# Fitting a nanobody to kinesin associated protein 3

This site on kinesin associated protein 3 from Microchiroptera mixes nonpolar and charged side chains along exposed strands. A binder has to cover the greasy patches while giving nearby charges and backbone groups new partners for any water they lose.

Target sequence: MQGEDARYLKRKVKGGNIDVHPSEKALIVQYEVEATILGEMGDPMLGERKECQKIIRLKSLNANTDITSLARKVVEECKLIHPSKLNEVEQLLYYLQNRRDSLSGKVL

Starting nanobody (VHH): QVQLVESGGGLVQAGGSLRLSCAASGRTSNILIMGWFRQAPGKERESVAAIGMLSGRTHYADSVKGRFTISRDNSKNTVYLQMNSLKPEDTAVYYCAALARDEEDDDEITEYWGQGTQVTVSS

Predicted complex (target, then binder):
């Protein structure tokens, strides 16, 4: 099914910040999605962008968790995280592992 | 899931006007771009006009600039194509299309298409 009038779906993922969730044991991955309609010669005709977030909840994270192993699993399973960010993810998970619960402000 | 329903096609004399509508339903908050394409008998489908649903920016094929205007009504999830100064070469089936973010696949954009509406311009 080849035609001379090519239309392309094009997505861009902006390498964004990875942050800790303020109250849950979770990471927040910020990214950007872009859709683009292309012309016959592959030239962009119209694009639209949207800022998005992915929350990665770390249900198994506790004081005994092997942070190095968890960080590798997170990076392997989340395509929005570039592998070169492994050390950054490790540091964020270590922070989450040791964060004091007094910051939550909720009575349990 | 997004569903698109076109309306407003018909028969018109050269020099006349028509207004096409495309109503979107379903998960419309995921729609990033809507647009109009057309296909004449024996020809490949071509882009006509498009509008960014967040920015409101528009783009037109050179063959329709100055004659066609795409617009949106955010409250109705509907886009319109105002077609003025119609020519016989504008005769085609006009299709509405949408590019929408797929909530199940973080990095995927999905295309949705209407069934098309016939526009016929007689001399």
């Amino acid at each position: 099914m080849q035609g001379e009038d090519a239309r392309y779906l094009k997505r861009k993922v902006k390498g964004g910040n990875i942050d800790v969730h303020p109250s849950e044991k979770a990471l927040i991955v910020q990214y950007e999605v872009e859709a683009t309609i292309l012309g016959e010669m592959g030239d962009p005709m119209l694009g639209e962008r949207k800022e998005c977030q992915k929350i990665i909840r770390l249900k198994s994270l506790n004081a005994n968790t092997d942070i190095t192993s968890l960080a590798r699993k997170v990076v392997e399973e989340c395509k929005l995280i570039h592998p070169s960010k492994l050390n950054e993810v490790e540091q964020l998970l270590y922070y989450l592992q040791n964060r004091r619960d007094s910051l939550s402000g909720k009575v349990l | 899931q997004v569903q698109l329903v076109e309306s407003g096609g018909g028969l018109v004399q050269a020099g006349g006007s028509l207004r096409l509508s495309c109503a979107a339903s379903g998960r419309t908050s995921n729609i990033l771009i809507m647009g109009w394409f057309r296909q004449a008998p024996g020809k490949e489908r071509e882009s006509v006009a498009a509008i960014g649903m967040l920015s409101g920016r528009t783009h037109y094929a050179d063959s329709v600039k100055g004659r066609f205007t795409i617009s949106r009504d955010n409250s109705k999830n509907t886009v319109y194509l105002q077609m003025n100064s119609l020519k016989p070469e504008d005769t085609a089936v006009y299709y509405c299309a949408a590019l929408a973010r797929d909530e199940e696949d973080d990095d995927e954009i999905t295309e949705y298409w209407g069934q098309g509406t016939q526009v016929t311009v007689s001399s």

All structures and binding changes here are computed rather than measured, and come from how a structure prediction model rates each variant's interface. Numbering is sequential along each chain, with no antibody scheme, and residues belong to the binder unless marked as the target's.

At the start, Leu32 and Ile33 in the CDR1 loop lie against target Ala35 and its neighbours. In CDR2, residues 53 to 55 form backbone hydrogen bonds with target Glu48. CDR3 places Leu99 on target Ala35 and Ile37, and pairs Asp106 with target Lys54. Each trial modifies the best design so far, and substitutions carry forward only where stated.

## Trial 1

With p.Gly52Ser, p.Leu54Met and p.Leu99Tyr, computed binding goes down sharply. Originally, Gly52 grazes target Leu46 and Glu48, Leu54 rests on target Glu48 and Lys50, and Leu99 covers a nonpolar patch. The variant cannot be placed reliably, so added bulk or polarity is only a possible cause.

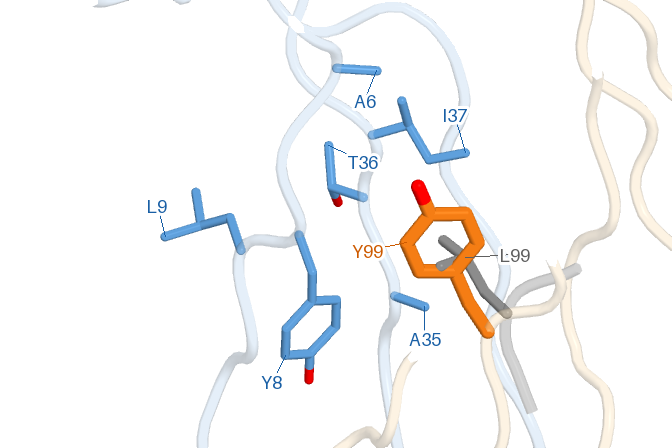
Substitution p.Leu99Tyr near target Leu9, Ala35 and Ile37, with the old side chain gray, the new one orange and target residues blue. Dashes in these pictures mark polar contacts in a single prediction; the discussion ignores those that don't recur across predictions.

## Trial 2

The variant carrying p.Met53Phe and p.Leu99Ser ranks worse. Phe53 keeps the backbone hydrogen bond to target Glu48, which needs no particular side chain. Ser99 gives up leucine's packing against target Ala35 and Ile37, and only brushes the surface. Although Ile33 gains contact with target Thr36, the small, polar serine probably leaves the patch poorly covered.

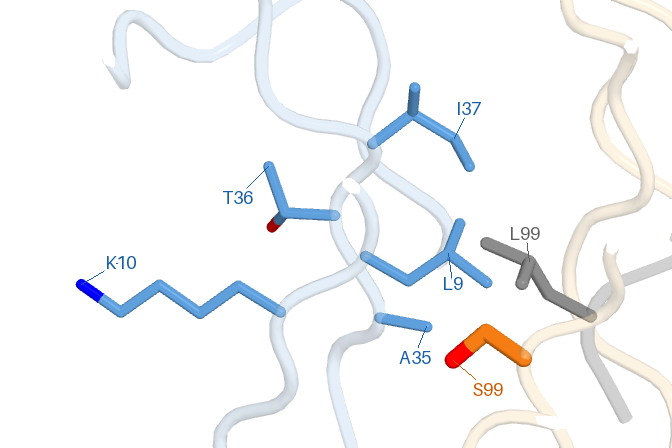
Substitution p.Leu99Ser beside target Leu9, Ala35 and Ile37.

## Trial 3

Combining p.Leu32Phe and p.Leu99Phe gives a design predicted to bind much more weakly. Both leucines contact target Ala35, and Leu32 also meets target Glu48 and Lys50. Two rigid rings may crowd this area, but without a dependable pose neither can be blamed individually.

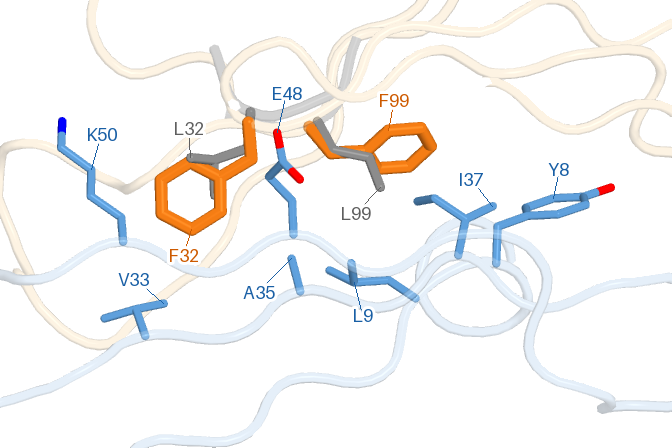
Substitutions p.Leu32Phe and p.Leu99Phe around target Ala35, Ile37, Glu48 and Lys50.

## Trial 4

Together, p.Leu32Ser, p.Ile33Val and p.Leu54Phe rank far worse. Ile33 originally spans target Ala35, Ile37 and Leu46 through Glu48, while both leucines lean on target Glu48 and Lys50. Shrinking the CDR1 pair plausibly removes nonpolar packing, though the new arrangement, including the ring at 54, is uncertain.

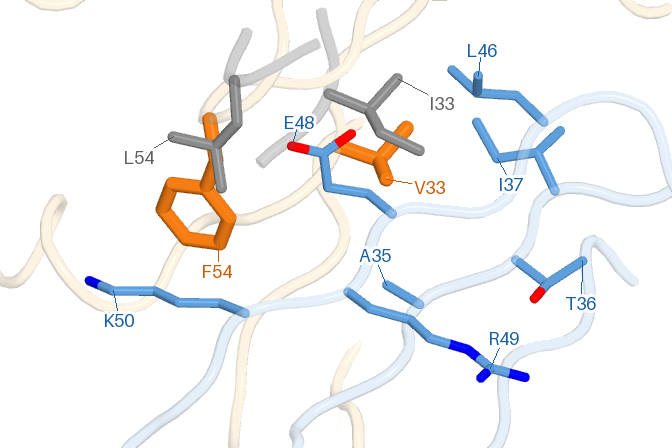
Substitutions p.Ile33Val and p.Leu54Phe with target Ala35, Ile37, Glu48 and Lys50.

## Trial 5

Computed binding goes down steeply with p.Gly52Asp, p.Leu54Gln and p.Ser55Thr. All lie in the CDR2 turn around target Glu48, which Ser55 holds through both backbone and side chain. No trustworthy complex emerges, but an aspartate so near that glutamate could repel it.

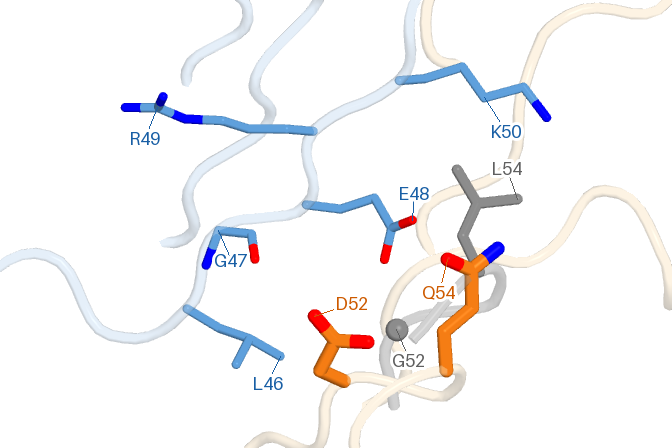
Substitutions p.Leu54Gln and p.Gly52Asp near target Leu46, Glu48 and Lys50.

## Trial 6

The pair p.Gly52Lys and p.Ile109Val ranks far worse. Lysine puts a long, charged chain where glycine just reaches target Leu46 and Glu48, and valine shortens a CDR3 residue resting on target Ala35. Lack of room may outweigh any attraction to the glutamate, though the pose is too uncertain to tell.

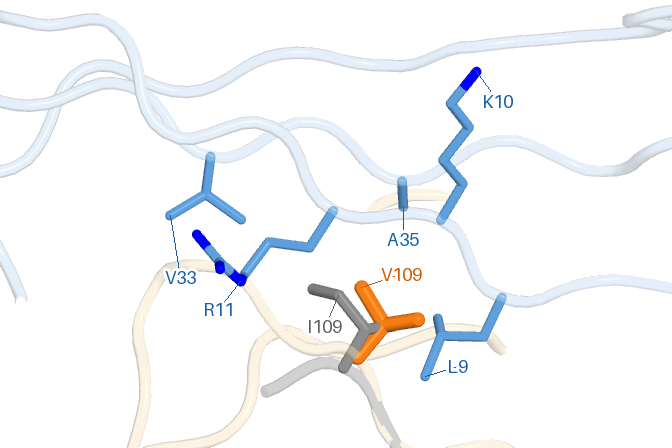
Substitution p.Ile109Val, laid onto the earlier design's pose, with target Leu9, Arg11, Val33 and Ala35.

## Trial 7

With p.Ile51Val, p.Leu99His and p.Asp106Pro, the nanobody is predicted to bind more weakly. Ile51 in CDR2 hardly meets target Leu46, whereas Leu99 supplies nonpolar packing and Asp106 a salt bridge to target Lys54. Histidine adds polarity, and proline removes a charge while restricting the backbone. Either could matter, but the new contacts cannot be assigned.

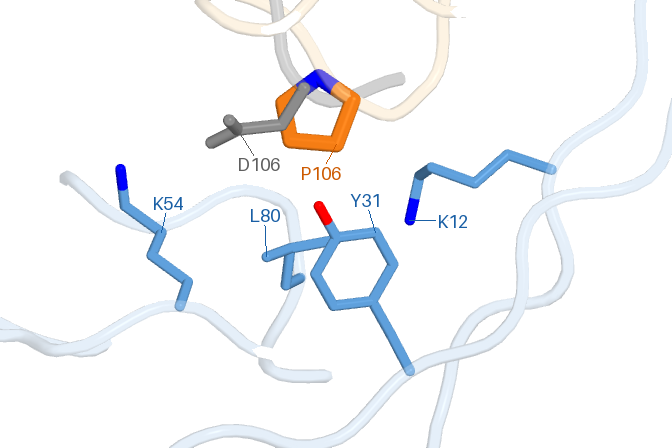
Substitution p.Asp106Pro beside target Tyr31, Lys54 and Leu80.

## Trial 8

After p.Ala50Tyr and p.Asp107Ser, computed binding is about the same. In CDR2, Tyr50 settles against target Ile37 and Leu46, which alanine scarcely reaches. However, Ser107 loses the backbone hydrogen bond to target Arg11, and Ile33, Leu99 and Asp106 each shed some packing. The gains and losses may cancel, and the starting design stays in place.

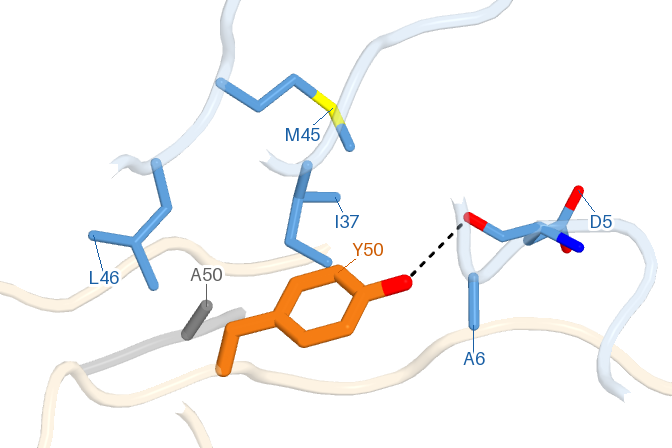
Substitution p.Ala50Tyr near target Ile37, Met45 and Leu46.

## Trial 9

Introducing p.Ile33Met and p.Leu54Trp makes the design rank worse. Flexible methionine replaces a branched residue seated among target Ala35, Ile37 and Leu46, and a large indole replaces the leucine on target Glu48 and Lys50. A poorer shape match is plausible, with no reliable structure to confirm it.

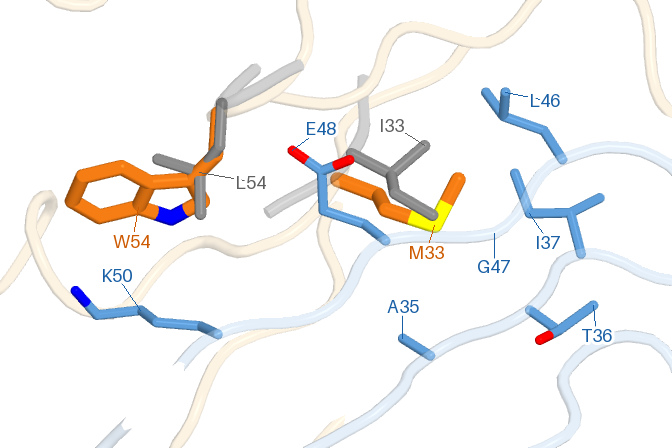
Substitutions p.Ile33Met and p.Leu54Trp with target Ile37, Leu46, Glu48 and Lys50.

## Trial 10

Substitutions p.Asp106Gln and p.Asp107Ala leave the ranking essentially unchanged. Gln106 loses the salt bridge to target Lys54 and only skims target Tyr31 and Val33. Ala107 trades a backbone hydrogen bond to target Arg11 for packing against target Val13 and Leu80. Nonpolar contact seems able to offset the lost polar interactions, but neither substitution is kept.

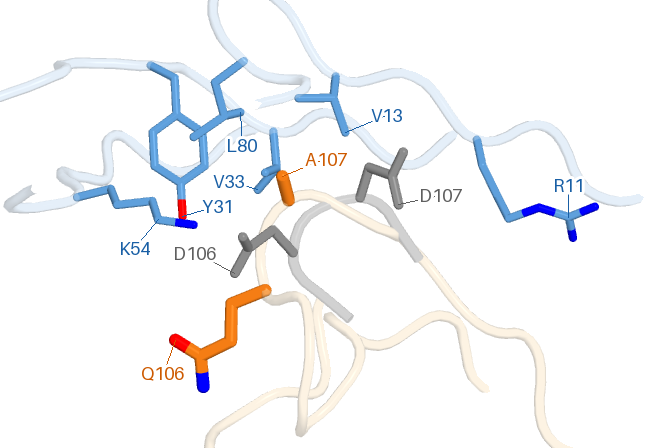
Substitutions p.Asp106Gln and p.Asp107Ala among target Arg11, Val13, Lys54 and Leu80.

## Trial 11

With p.Leu99Phe and p.Glu111Ala, both in CDR3, the design is predicted to bind more tightly. Phe99 stays on target Ile37 and exchanges target Ala35 for the larger nonpolar surface of target Leu9. Position 111 shifts from grazing target Leu9 to grazing target Asp5, and framework Trp113 gains contact with target Tyr8.

The ring may bridge the patch better, while removing a negative charge may ease the approach to the target's aspartate. The result also suggests that Phe99 alone does not explain trial 3. Both substitutions carry forward.

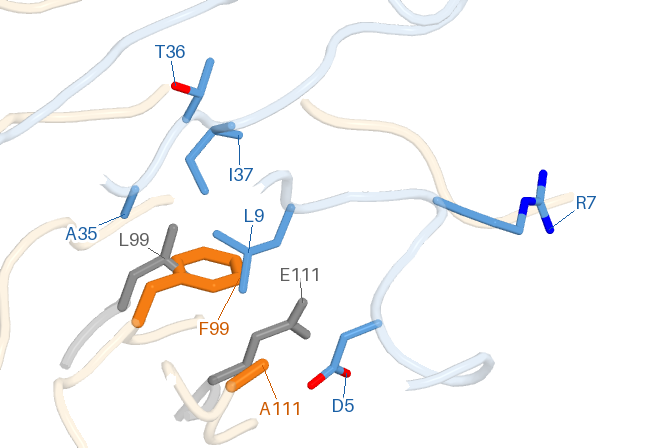
Substitutions p.Leu99Phe and p.Glu111Ala near target Asp5, Leu9 and Ile37.

## Trial 12

Adding p.Gly52Ala and p.Ser55Pro sends computed binding far down. Proline has neither the hydroxyl nor the backbone amide hydrogen of Ser55, which hydrogen-bonds to target Glu48. That loss is a likely cause, although the complex is poorly defined and the methyl added at 52 is not tested separately.

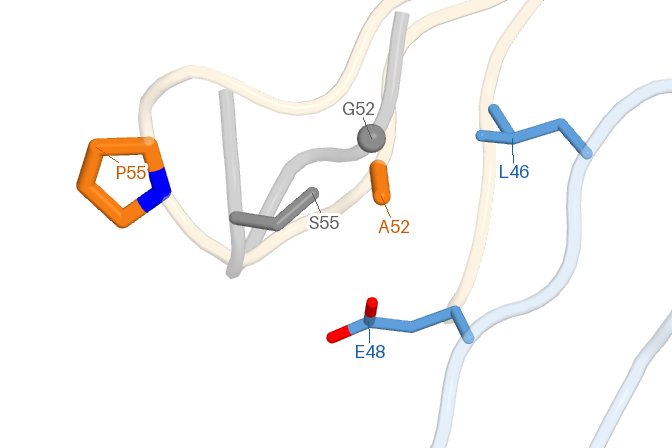
Substitutions p.Gly52Ala and p.Ser55Pro beside target Leu46 and Glu48.

## Trial 13

The combination of p.Gly52Ser and p.Ser55Asp ranks worse. Ser52 gains a hydrogen bond to target Glu48, but Asp55 replaces serine's bonds to that residue with a like charge, and Met53 and Leu54 lose their backbone bonds to it. Repulsion appears to unsettle the turn, and new contacts, including a salt bridge from Arg57 to the same glutamate, do not compensate.

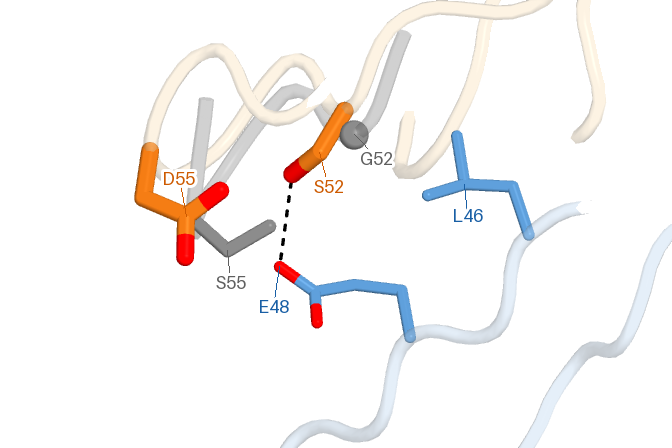
Substitutions p.Gly52Ser and p.Ser55Asp beside target Leu46 and Glu48.

## Trial 14

With p.Gly52Ala, p.Arg101Gln and p.Asp107Glu, computed binding goes up. The Ala52 methyl fits against target Leu46 and Glu48, pointing to proline as the main problem in trial 12. In CDR3, Arg101 hydrogen-bonds to target Tyr31 but sits near the like charge of target Lys50. Neutral Gln101 instead hydrogen-bonds to that lysine and lies against target Val33.

Where Asp107 rests on target Val13, the longer Glu107 also reaches target Tyr31 and Leu80, and takes over from Asp106 the salt bridge to target Lys54. Asn30 gains a hydrogen bond to target Lys50 as well. Relieved repulsion and fuller packing may both contribute, and all three substitutions carry forward.

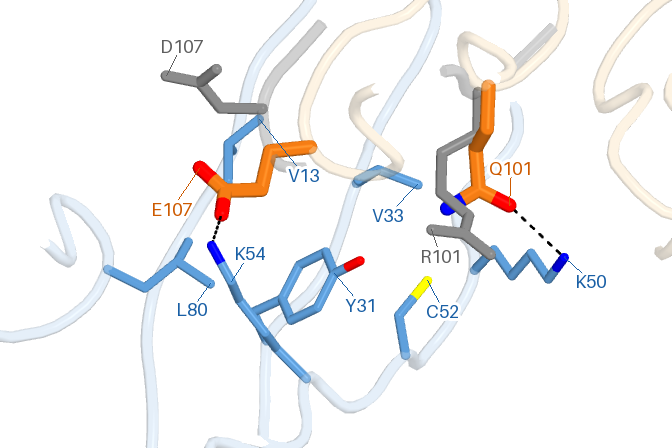
Substitutions p.Asp107Glu and p.Arg101Gln among target Tyr31, Val33, Lys50, Lys54 and Leu80.

## Trial 15

A variant with p.Leu32Asn, p.Ile33His and p.Ala52Lys is predicted to bind far more weakly. The replaced residues together present a nonpolar face to target Ala35, Ile37, Leu46 and Glu48. Polar or charged groups are probably costly to bury there, though the prediction settles on no firm pose.

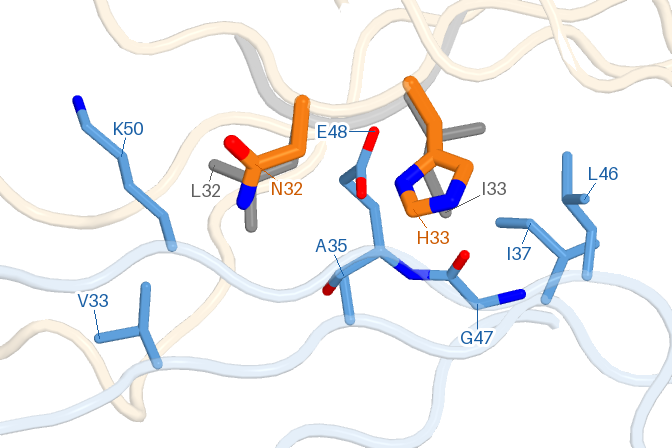
Substitutions p.Ile33His and p.Leu32Asn, laid onto the earlier design's pose, with target Ala35, Ile37, Leu46 and Glu48.

## Trial 16

After p.Arg57Tyr and p.Phe99Tyr, computed binding goes down. Tyr57 in CDR2 loses arginine's hydrogen bond to the backbone of target Gly47 and merely brushes target Leu46. Tyr99 still covers target Leu9 and Ile37, while Ile109 loses contact with target Glu34. The cost could lie in the missing bond, a hydroxyl in nonpolar surroundings, or both.

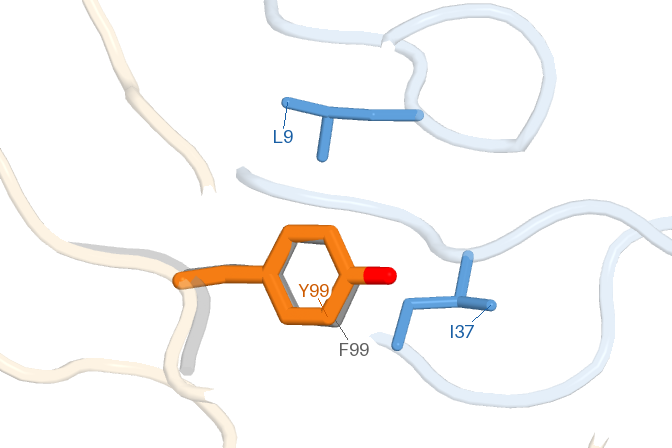
Substitution p.Phe99Tyr with target Leu9 and Ile37.

## Trial 17

Pairing p.Ile33Gly with p.Arg57Tyr gives a design that ranks far worse, with no dependable pose. Glycine deletes the side chain spanning target Ala35, Ile37 and Leu46. Since Tyr57 also appears in the milder decline of trial 16, the gap at 33 is the likelier source of this larger one.

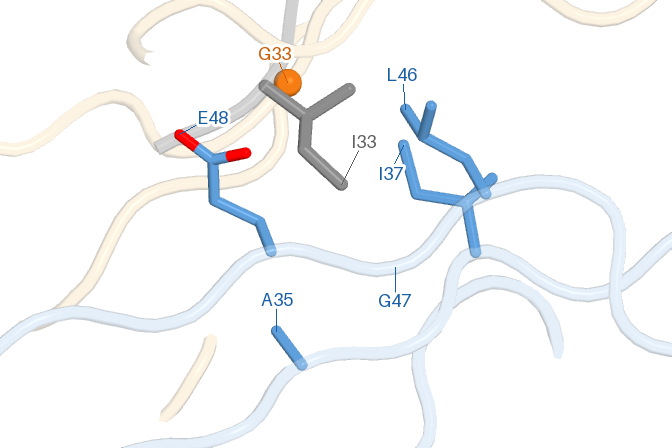
Substitution p.Ile33Gly near target Ala35, Ile37 and Leu46.

## Trial 18

With p.Ser29Pro, p.Phe99Leu and p.Ala111Lys, the nanobody is predicted to bind more weakly. Position 29 in CDR1 stays marginal, near target Lys50, while Leu99 withdraws from target Leu9 to target Ala35. Lys111 gains a salt bridge to target Asp5, but framework Glu44 loses one to target Arg7, and Arg45 leaves target Tyr8. The losses apparently outweigh the new charge pair, even with Asp106 again bridging to target Lys54.

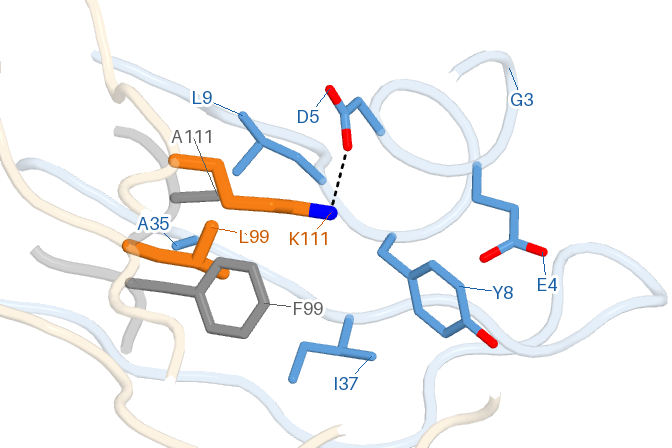
Substitutions p.Phe99Leu and p.Ala111Lys among target Asp5, Tyr8, Leu9 and Ile37.

## Trial 19

The variant carrying p.Gly56Asn and p.Thr58Ile ranks better than the best design so far. In CDR2, neither residue at 56 makes lasting contact with the target, and Ile58, like threonine, only grazes target Leu46. The contacts do not explain the gain, though an effect on loop shape is possible. Both substitutions are kept.

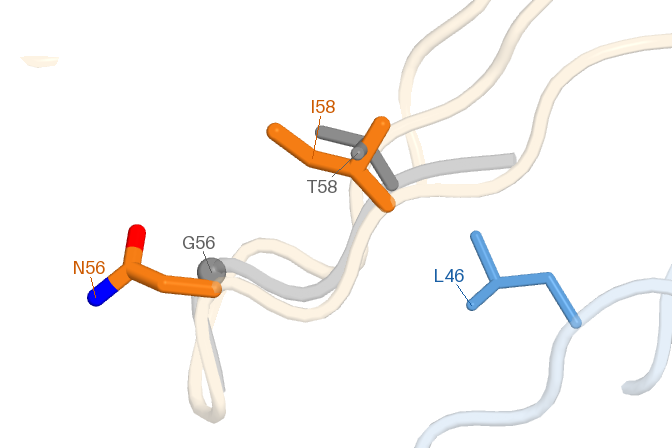
Substitutions p.Thr58Ile and p.Gly56Asn with target Leu46.

## The resulting design

The best design overall comes from trial 19. It combines p.Gly52Ala, p.Gly56Asn, p.Thr58Ile, p.Leu99Phe, p.Arg101Gln, p.Asp107Glu and p.Glu111Ala, ranks far better than the start, and has a confidently predicted interface.

Final sequence: QVQLVESGGGLVQAGGSLRLSCAASGRTSNILIMGWFRQAPGKERESVAAIAMLSNRIHYADSVKGRFTISRDNSKNTVYLQMNSLKPEDTAVYYCAAFAQDEEDDEEITAYWGQGTQVTVSS

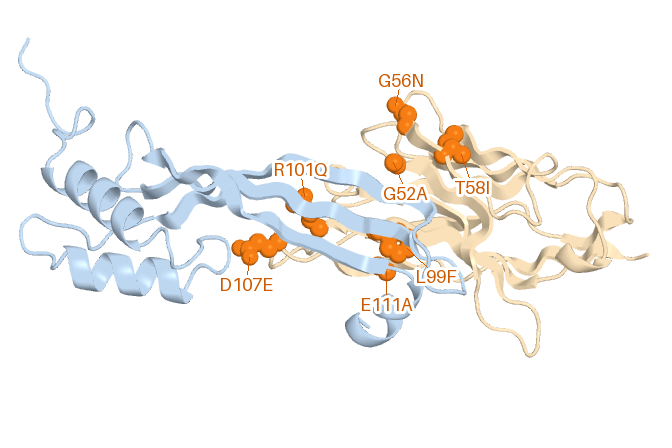
The whole final complex, with the target pale blue, the binder pale orange and side chains that differ from the start as orange spheres.

## What this target wants from a binder

The predictions favor a nonpolar core: Leu32 and Ile33 over target Ala35, Phe99 across target Leu9 and Ile37, and Ile109 along target Leu9 and Val33. Beside it, they favor a CDR2 turn that holds target Glu48 through backbone bonds from 53 to 55 and the Ser55 hydroxyl, with a small alanine at 52 and Arg57 bonding to target Gly47.

Around this core, the favored design offers neutral hydrogen-bonding partners, Asn30 and Gln101, to target Lys50, and a long acidic side chain, Glu107, to target Lys54. Small Ala111 lies against target Asp5. The framework also takes part, with Phe37, Arg45 and Trp113 around target Tyr8 and Glu44 paired with target Arg7.

Because the substitutions come in groups, individual preferences remain inferences. The predictions argue against small or polar residues at 32, 33 and 99, charged ones at 52, and proline or an acid at 55. They also disfavor gaining a salt bridge at the expense of core packing or the backbone bonds to target Glu48.